# Reading a nanobody interface with a PTS sugar transporter subunit

The starting design is a nanobody (VHH) that sits across helices, strands and loops of its target, PTS sugar transporter subunit IIA from Allobaculum. Every structure and outcome here is computed, not measured.

Target sequence: MKPNFKRKERRTPDRRLYAPVSGRTIPLNLVSDPVYAARMYGEGIALEPAEDLICAPSAGTLCLISSSCHAFGLETEAGEKVYVHVGFGTSELRGKGFEVLASEGSKVKCGQPILRLDRKFFEMRGTDLTTLMVIPASRIGDYKIMESDSAQAGKTPLMERKA

Starting nanobody: QVQLQESGGGVVGPGGSLRLACAFSGRTISDFIMAWFRQTPGEERDFVAAINGDGSRISYGDFVEGRFTITRDNAKNTVNLQMNFLKPEDTADYYCAANLISEPLSDFQYWGQGTQVTVSS

Predicted complex (target, then binder):
């Protein structure tokens, strides 16, 4: 009995984006950075981290990790580019306080750890660790935003593209 | 390579006006968020204004209070800052900055050399 050959199928991609870090959500317009708050980098949401791991908000390809290790870009299976940016002023730390847990160019699963935060390092400096998830190609109204007081990384959906 | 060059700084009395310009070259300006920052010696850099690629979104620092207007002319590769009702506390070096809209990975990547604005009685 011959195996049943199928053409390689394209899965219907999950259109939801999940929390990149566990914590309380913050509406994007309320973050302290006026460029993000004005949605100049597209629609998104922010979180106050409660835990150390910053995770992939979707399955996809990790297309970029910033040289300062404070941000990463992910191309979702639906073809959208999503960026996660950890904290404000963190690019100037040149990677201090961050541990990179995944390789640029690799495929990742939703909830897979990408960065680990040394929270004691940031606490001693008084660093604002507000974490942003934004979609630069999006227009206002493209996404349903789902706020949560206690999002769980990789499990709580926060954004879903509207039909 | 992206290059930014500010002009239009100078000395003006309180209540006066100045118009700063930023010439952008090297890439397609409409792909960039353009911004103005200012800095006085010994202080952290202050956000003044930003404008997105097509000019549909604009943000100002709280201290601006309607006195400044940022505009862009993508055909001429320029960004301008019209500064009205200037006060002595507006005295600073003013910097034009640019960041790629599609890759929000860091603080602004490209900076001009600055142009001095002095508001004195």
């Amino acid at each position: 009995m011959k195996p049943n050959f199928k053409r390689k199928e394209r899965r219907t991609p999950d259109r939801r984006l999940y929390a990149p870090v566990s914590g309380r959500t913050i509406p994007l317009n309320l973050v302290s950075d006026p460029v993000y708050a004005a949605r100049m980098y597209g629609e998104g949401i922010a979180l106050e981290p409660a835990e150390d791991l910053i995770c992939a908000p979707s399955a996809g390809t990790l297309c970029l990790i910033s040289s300062s290790c404070h941000a990463f870009g992910l191309e979702t299976e639906a073809g959208e580019k999503v960026y996660v940016h950890v904290g404000f002023g963190t690019s100037e730390l040149r990677g201090k306080g961050f541990e990179v847990l995944a390789s640029e160019g690799s495929k990742v699963k939703c909830g897979q750890p990408i960065l680990r935060l040394d929270r004691k390092f940031f606490e001693m400096r008084g660093t604002d660790l507000t974490t942003l998830m934004v979609i630069p190609a999006s227009r206002i109204g493209d996404y349903k935003i789902m706020e949560s007081d206690s999002a769980q990384a990789g499990k709580t959906p926060l954004m879903e593209r509207k039909a | 390579q992206v290059q930014l060059q500010e002009s239009g700084g100078g000395v003006v009395g309180p209540g006066g006006s100045l118009r700063l310009a930023c010439a952008f070259s090297g890439r397609t300006i409409s792909d960039f968020i353009m911004a103005w920052f200012r800095q006085t010696p010994g202080e952290e850099r202050d956000f003044v204004a930003a404008i997105n690629g097509d000019g549909s979104r604009i943000s100002y620092g709280d201290f601006v209070e309607g006195r400044f207007t940022i505009t862009r002319d993508n055909a001429k590769n320029t960004v301008n800052l019209q500064m009205n009702f200037l006060k002595p506390e507006d005295t600073a070096d003013y910097y034009c900055a640019a960041n790629l809209i599609s890759e929000p990975l860091s603080d602004f990547q490209y900076w001009g050399q600055g142009t001095q604005v002095t508001v004195s009685s």

Numbering is sequential along each chain and follows no antibody scheme. The binder's CDR1 residue Ile33 rests against target Val35, Met40 and Tyr41, while its CDR2 residues Ala50, Asn52 and Arg57 gather around Met40. In CDR3, Asn99 hydrogen-bonds to target Tyr41, and Pro104 nestles among target Tyr36, Tyr41, Tyr83 and Pro136.

Each variant is made from, and compared with, the best design so far, called the incumbent. All swaps are in the binder.

## Leu105 to Ser

What happens when Leu105 in CDR3 becomes a small, polar serine?

The swap brings a predicted gain, and the variant becomes the incumbent. Leucine lies against target Leu64 and Tyr83, with a backbone hydrogen bond to His70. Serine instead makes backbone hydrogen bonds to target Tyr36 and Tyr41, and binder Pro104 reaches target Val134. A few contacts lapse elsewhere, but the smaller residue may let the loop settle more favorably.

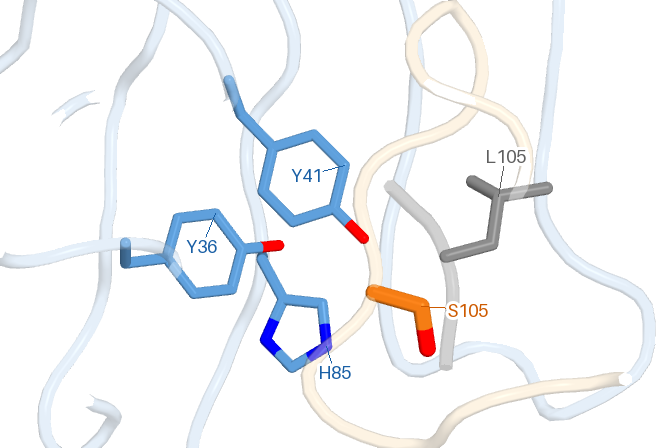
Leu105 to Ser, with the old binder laid onto the new pose, shows the old side chain in gray, the new in orange, and target Tyr36, Tyr41 and His85 in blue. Each close-up shows one of several predicted models, with close polar atoms joined by dashes; the text follows the consensus of the predictions, so the two can differ.

## Asn52 to Thr, Ser105 to Asp and Ser106 to Phe

How does Thr52 in CDR2 fare alongside Asp105 and Phe106 in CDR3?

Together they give a large predicted loss and are dropped. Position 52 still touches target Met40. Asp105 trades its backbone bonds for contact with target His70, and Phe106 leaves target Phe88 for the tyrosine cluster. The ring may crowd binder Pro104, which loses target Tyr36, though no swap can be blamed alone.

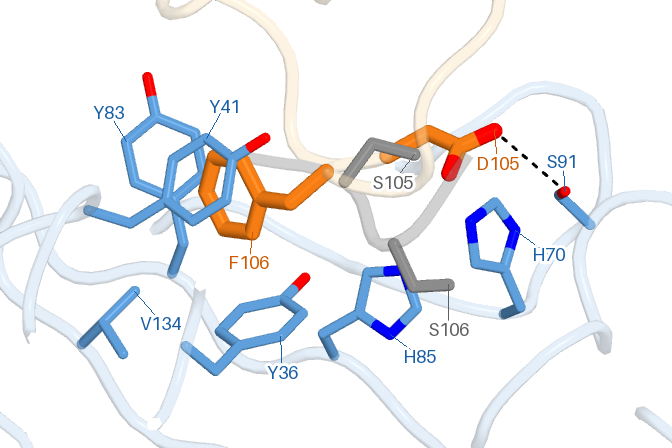
Ser106 to Phe and Ser105 to Asp appear with target Tyr36, Tyr41, His70 and Tyr83.

## Leu100 to Phe

Does an aromatic ring in place of CDR3's Leu100 make a difference?

It is expected to hurt, so leucine stays. Either side chain only grazes target Tyr41, and binder Ser102 gains a backbone hydrogen bond to target Tyr83. These contacts do not explain the loss.

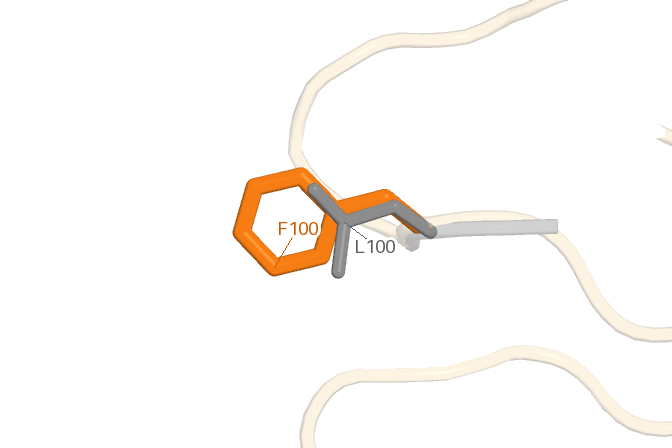
Leu100 to Phe is shown with no target residue near enough to draw.

## Ser106 to Thr

What does one extra methyl group do when Ser106 becomes threonine?

The swap is predicted to be advantageous and is carried forward. Serine touches target Phe88, whereas threonine also meets Tyr36 and His85 and hydrogen-bonds to the histidine. Its methyl plausibly fills spare room while orienting the hydroxyl. Nearby, binder Ser102 gains a backbone bond to target Tyr83, and binder Ser105 loses its bond to Tyr41.

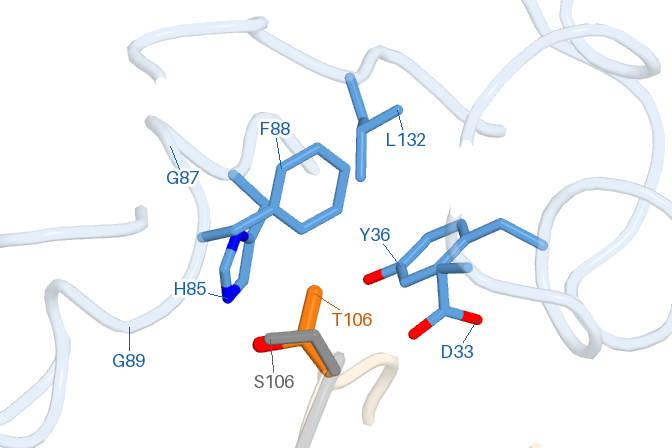
Ser106 to Thr is drawn among target residues including Tyr36, His85 and Phe88.

## Asn52 to Ser, Ile101 to Thr and Glu103 to Ile

What follows from combining Ser52 in CDR2 with Thr101 and Ile103 in CDR3?

This variant is superior by the score and takes over as incumbent. Ser52 keeps the contact with target Met40, and Thr101 remains peripheral. Ile103, like the glutamate, skims target Tyr41 and Tyr83, and now Leu64 too. Binder Ser105 recovers its backbone bond to target Tyr41. Removing a charge beside a largely nonpolar patch may help, but the contributions cannot be separated.

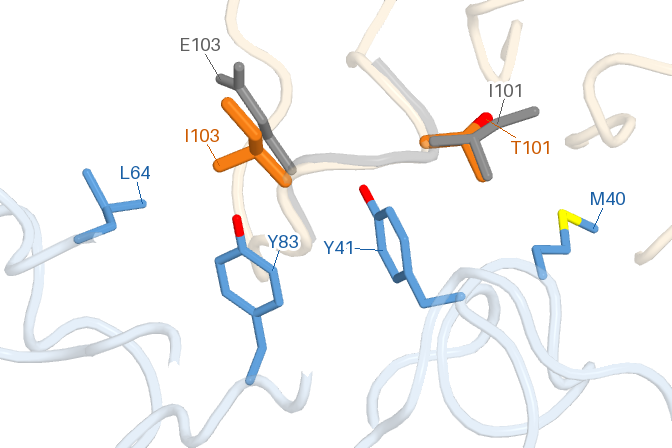
Ile101 to Thr and Glu103 to Ile appear beside target Met40, Tyr41, Leu64 and Tyr83.

## Arg57 to Tyr

How does the design respond when tyrosine replaces Arg57 in CDR2?

The swap is predicted to be tolerated, with about the same standing, and the incumbent keeps arginine. Tyrosine retains target Met40 and Ile140, adds Arg39 and Arg139, and hydrogen-bonds to the Ile140 backbone. Target Arg139 also gains a salt bridge with binder Asp54 and a hydrogen bond with binder Ser56. More contacts need not mean better predicted binding.

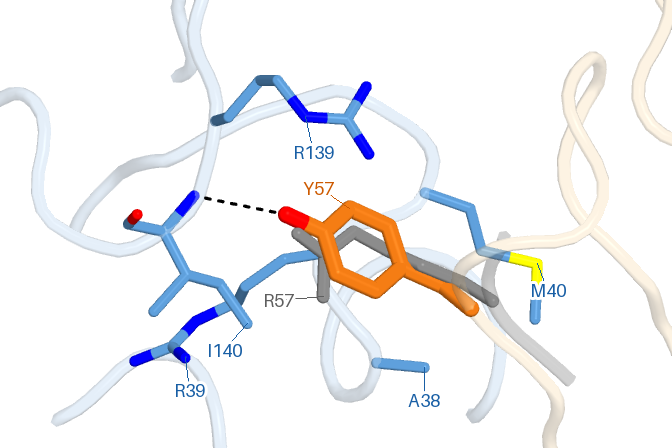
Arg57 to Tyr is shown with target Arg39, Met40, Arg139 and Ile140.

## Thr101 to Ile, Ser105 to Leu and Gln109 to Arg

What if CDR3 returns to Ile101 and Leu105 and also takes Arg109?

The result is a predicted loss, leaving the incumbent in place. Position 101 stays marginal, Leu105 keeps serine's backbone bonds, and neither residue at 109 steadily touches the target. Binder Thr106 loses its hydrogen bond to target His85, a possible cause that cannot be assigned to one swap.

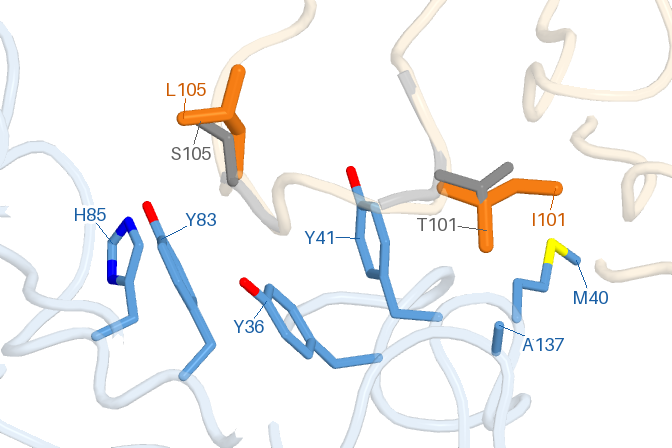
Ser105 to Leu and Thr101 to Ile appear with target Tyr36, Met40, Tyr41 and His85.

## Ile33 to Leu, Leu100 to Ser and Ser105 to Thr

Where does Leu33 in CDR1, with Ser100 and Thr105 in CDR3, leave the design?

It is far inferior by the score and is set aside. The swapped positions keep their target partners. However, binder Ser52 loses target Met40 and binder Thr106 loses its bond to target His85, even as binder Arg57 gains bonds to the target backbone. Altered side-chain branching may shift the loops enough to disturb their neighbors.

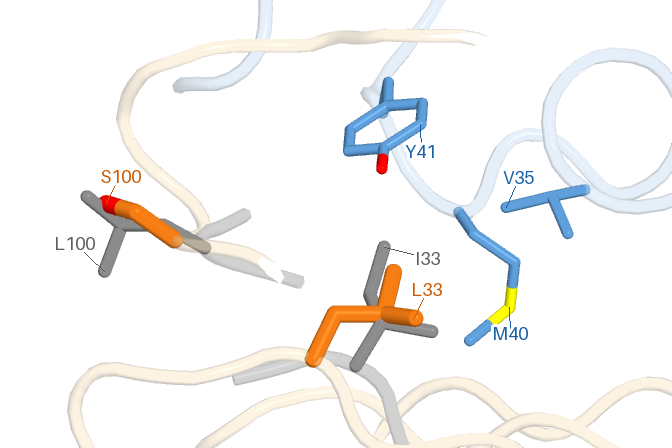
Ile33 to Leu and Leu100 to Ser are drawn near target Val35, Met40 and Tyr41.

## Ile33 to Leu, Ser52 to Leu and Ser105 to Leu

What comes of placing a leucine in each CDR, at 33, 52 and 105?

The combination is predicted to be severely damaging and is not kept. Leu33 loses target Val35, while Leu52 still meets Met40. Leu105 gives up the backbone bonds to target Tyr36 and Tyr41, and binder Thr106 parts from target Phe88. The added hydrophobic bulk seems a poor substitute for a close fit.

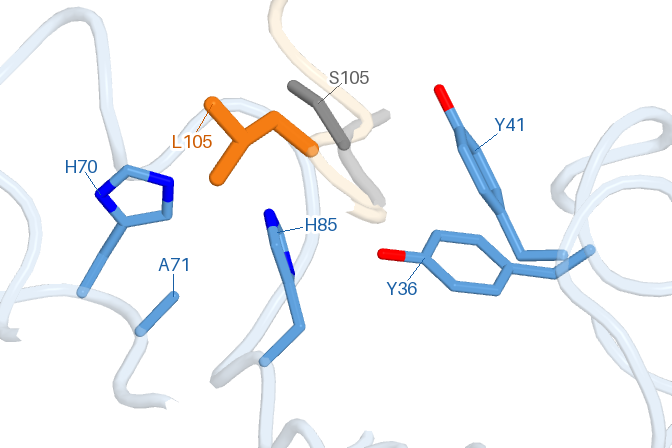
Ser105 to Leu is shown with target Tyr36, Tyr41, His70, Ala71 and His85.

## Ser52 to Tyr

What is the effect of enlarging Ser52 to tyrosine alone?

It is expected to hurt greatly, so serine remains. Serine sits against target Met40, but tyrosine only brushes Met40 and Pro136. Binder Ile33 loses target Val35, and binder Thr106 loses its bond to target His85, suggesting that the ring displaces more than its own loop.

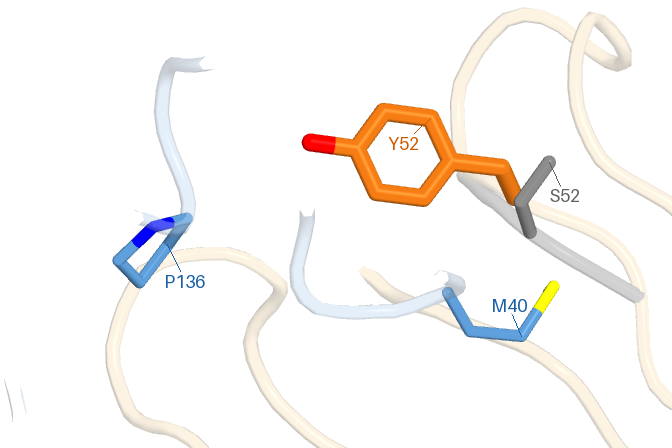
Ser52 to Tyr appears beside target Met40 and Pro136.

## Pro104 to Tyr

How does tyrosine fare in place of Pro104, amid the target's own tyrosines?

The swap produces a large predicted loss and is discarded. Proline fits against target Tyr36, Tyr41, Tyr83, Val134 and Pro136. The variant cannot be placed reliably on the target, so its contacts are unknown. Proline's compact ring probably both fills this site and holds CDR3 in shape.

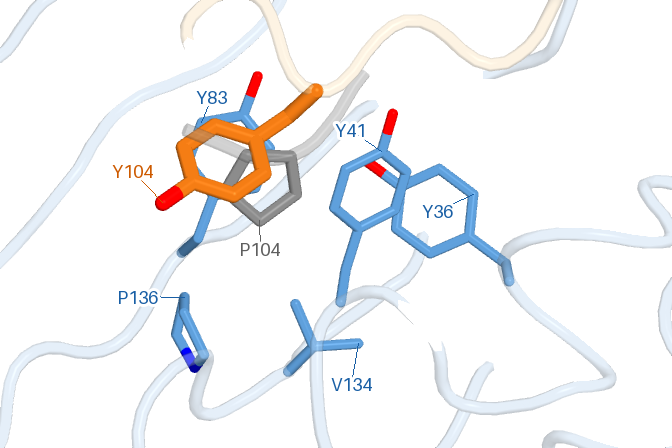
Pro104 to Tyr is drawn with target Tyr36, Tyr41, Tyr83, Val134 and Pro136.

## Ile51 to Phe

Does it matter if Ile51 in CDR2 becomes phenylalanine?

The variant is inferior by the score, and isoleucine stays. Both residues make only glancing contact with target Met40, and no other contact changes. The interface offers no explanation, though packing within the nanobody might be affected.

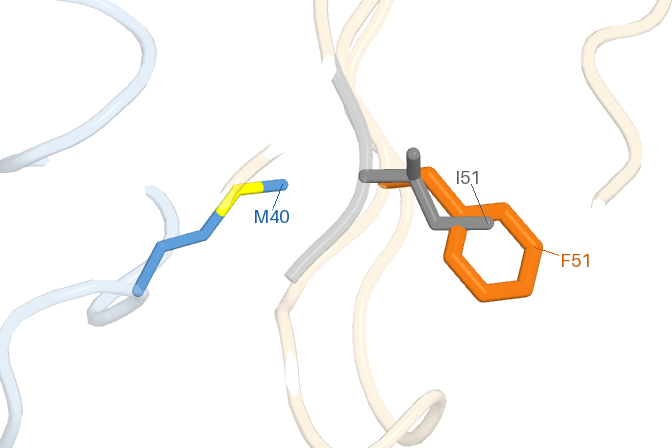
Ile51 to Phe is shown near target Met40.

## Leu100 to Arg, Thr106 to Arg and Asp107 to Glu

What happens when CDR3 carries the long, charged Arg100, Arg106 and Glu107?

They are predicted to be highly damaging together, and the incumbent stands. Arg100 remains at the fringe of target Tyr41. Arg106 keeps target Phe88 and forms a salt bridge with Asp33, but abandons Tyr36 and His85. Glu107, like aspartate, hydrogen-bonds to target Ser91 near the similarly charged Glu92. Binder Ser52 also loses target Met40. The salt bridge apparently cannot offset the combined disruption.

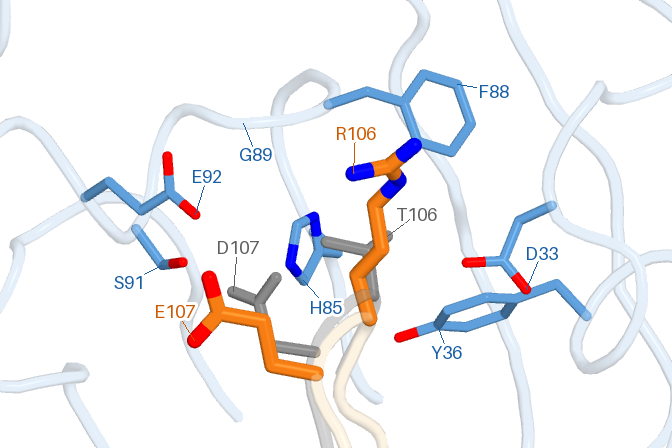
Thr106 to Arg and Asp107 to Glu appear with target Asp33, His85, Phe88, Ser91 and Glu92.

## Pro104 to Gln

What does a flexible, polar glutamine do in place of Pro104?

It is expected to hurt badly, and proline is retained. No trustworthy pose emerges to compare with proline's seat among the target tyrosines. Since tyrosine fares similarly, the likely issue is the loss of proline's shape and rigidity.

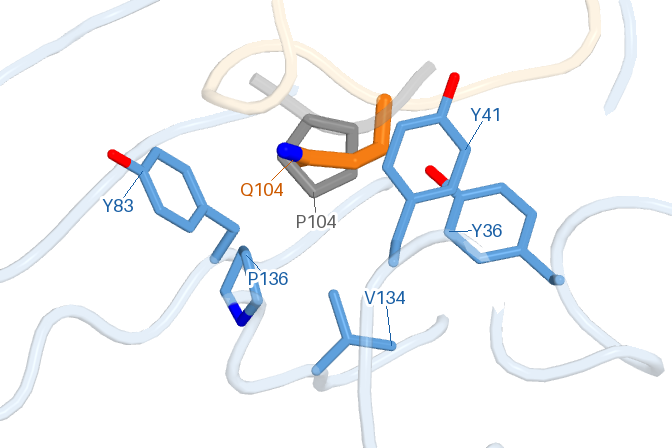
Pro104 to Gln is shown with target Tyr36, Tyr41, Tyr83, Val134 and Pro136.

## Ile51 to Val, Ser52 to Thr and Ser105 to Leu

How do Val51 and Thr52 in CDR2 combine with Leu105 in CDR3?

The predicted loss is large, and none is carried forward. Val51 still grazes target Met40, and Thr52 still rests on it. Leu105 lacks the backbone bonds to target Tyr36 and Tyr41, while binder Ile33 and Arg57 lose target Val35 and Met40, respectively. Leucine is a plausible contributor, although this variant does not isolate it.

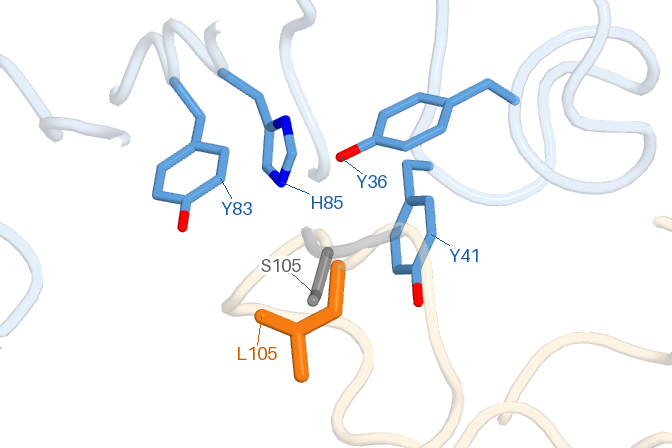
Ser105 to Leu is drawn with target Tyr36, Tyr41, Tyr83 and His85.

## Ala50 to Tyr

What results when Ala50 in CDR2 grows into tyrosine?

This variant is far inferior by the score, so alanine stays. Alanine touches target Met40, and tyrosine reaches Pro34 and Val35 as well. Despite some new CDR3 contacts, binder Ile33 loses Val35, binder Ser52 loses Met40, and binder Thr106 loses its bond to target His85. The ring appears to win its contacts at other residues' expense.

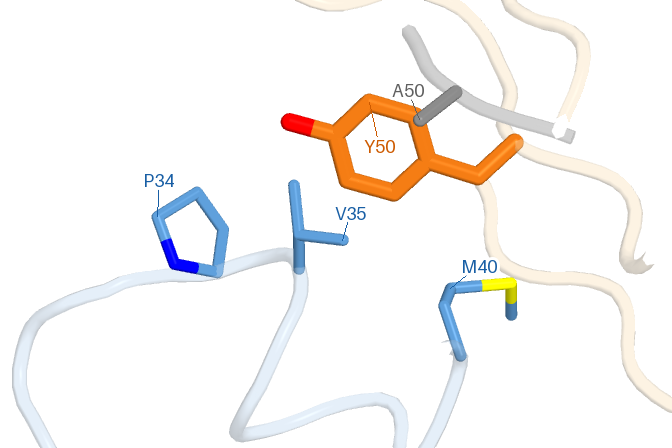
Ala50 to Tyr appears beside target Pro34, Val35 and Met40.

## The resulting design and what the target favors

The best design overall carries Asn52 to Ser, Ile101 to Thr, Glu103 to Ile, Leu105 to Ser and Ser106 to Thr. It shows a large predicted gain over the start, and its interface is modelled with confidence.

Final nanobody: QVQLQESGGGVVGPGGSLRLACAFSGRTISDFIMAWFRQTPGEERDFVAAISGDGSRISYGDFVEGRFTITRDNAKNTVNLQMNFLKPEDTADYYCAANLTSIPSTDFQYWGQGTQVTVSS

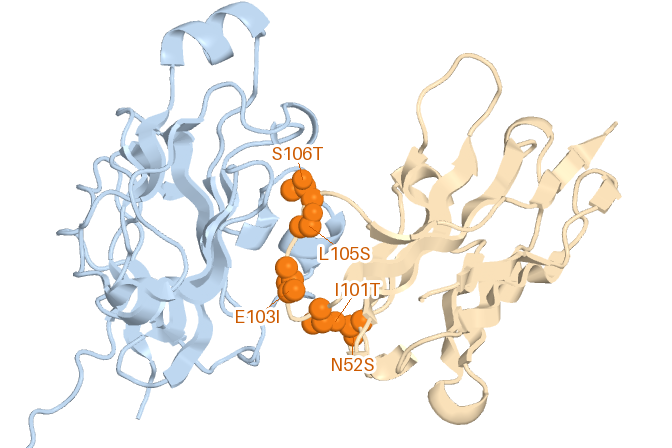
The whole complex shows the target in pale blue, the binder in pale orange, and side chains that differ from the start as orange spheres.

The predictions favor a compact CDR3 fitted to the target's aromatic surface. They favor proline at binder position 104, against target Tyr36, Tyr41, Tyr83, Val134 and Pro136. Serine suits 105, with backbone bonds to target Tyr36 and Tyr41, and threonine suits 106, where it meets target Phe88 and hydrogen-bonds to His85. Binder Asn99, Asp107 and Phe108 add contacts, though none is tested alone.

Around target Val35 and Met40, the predictions favor small binder residues, alanine at 50 and serine at 52. Isoleucine at 33 and a nonpolar residue at 103 also appear preferable, but that evidence comes only from combined swaps. Position 57 accepts arginine or tyrosine.

The predictions argue against replacing binder Pro104 and against the aromatic swaps tried at 50, 51, 52 and 100. Variants with bulky or charged residues at 105 or 106 also fare poorly. A new contact is expected to help little if making it unseats the existing ones.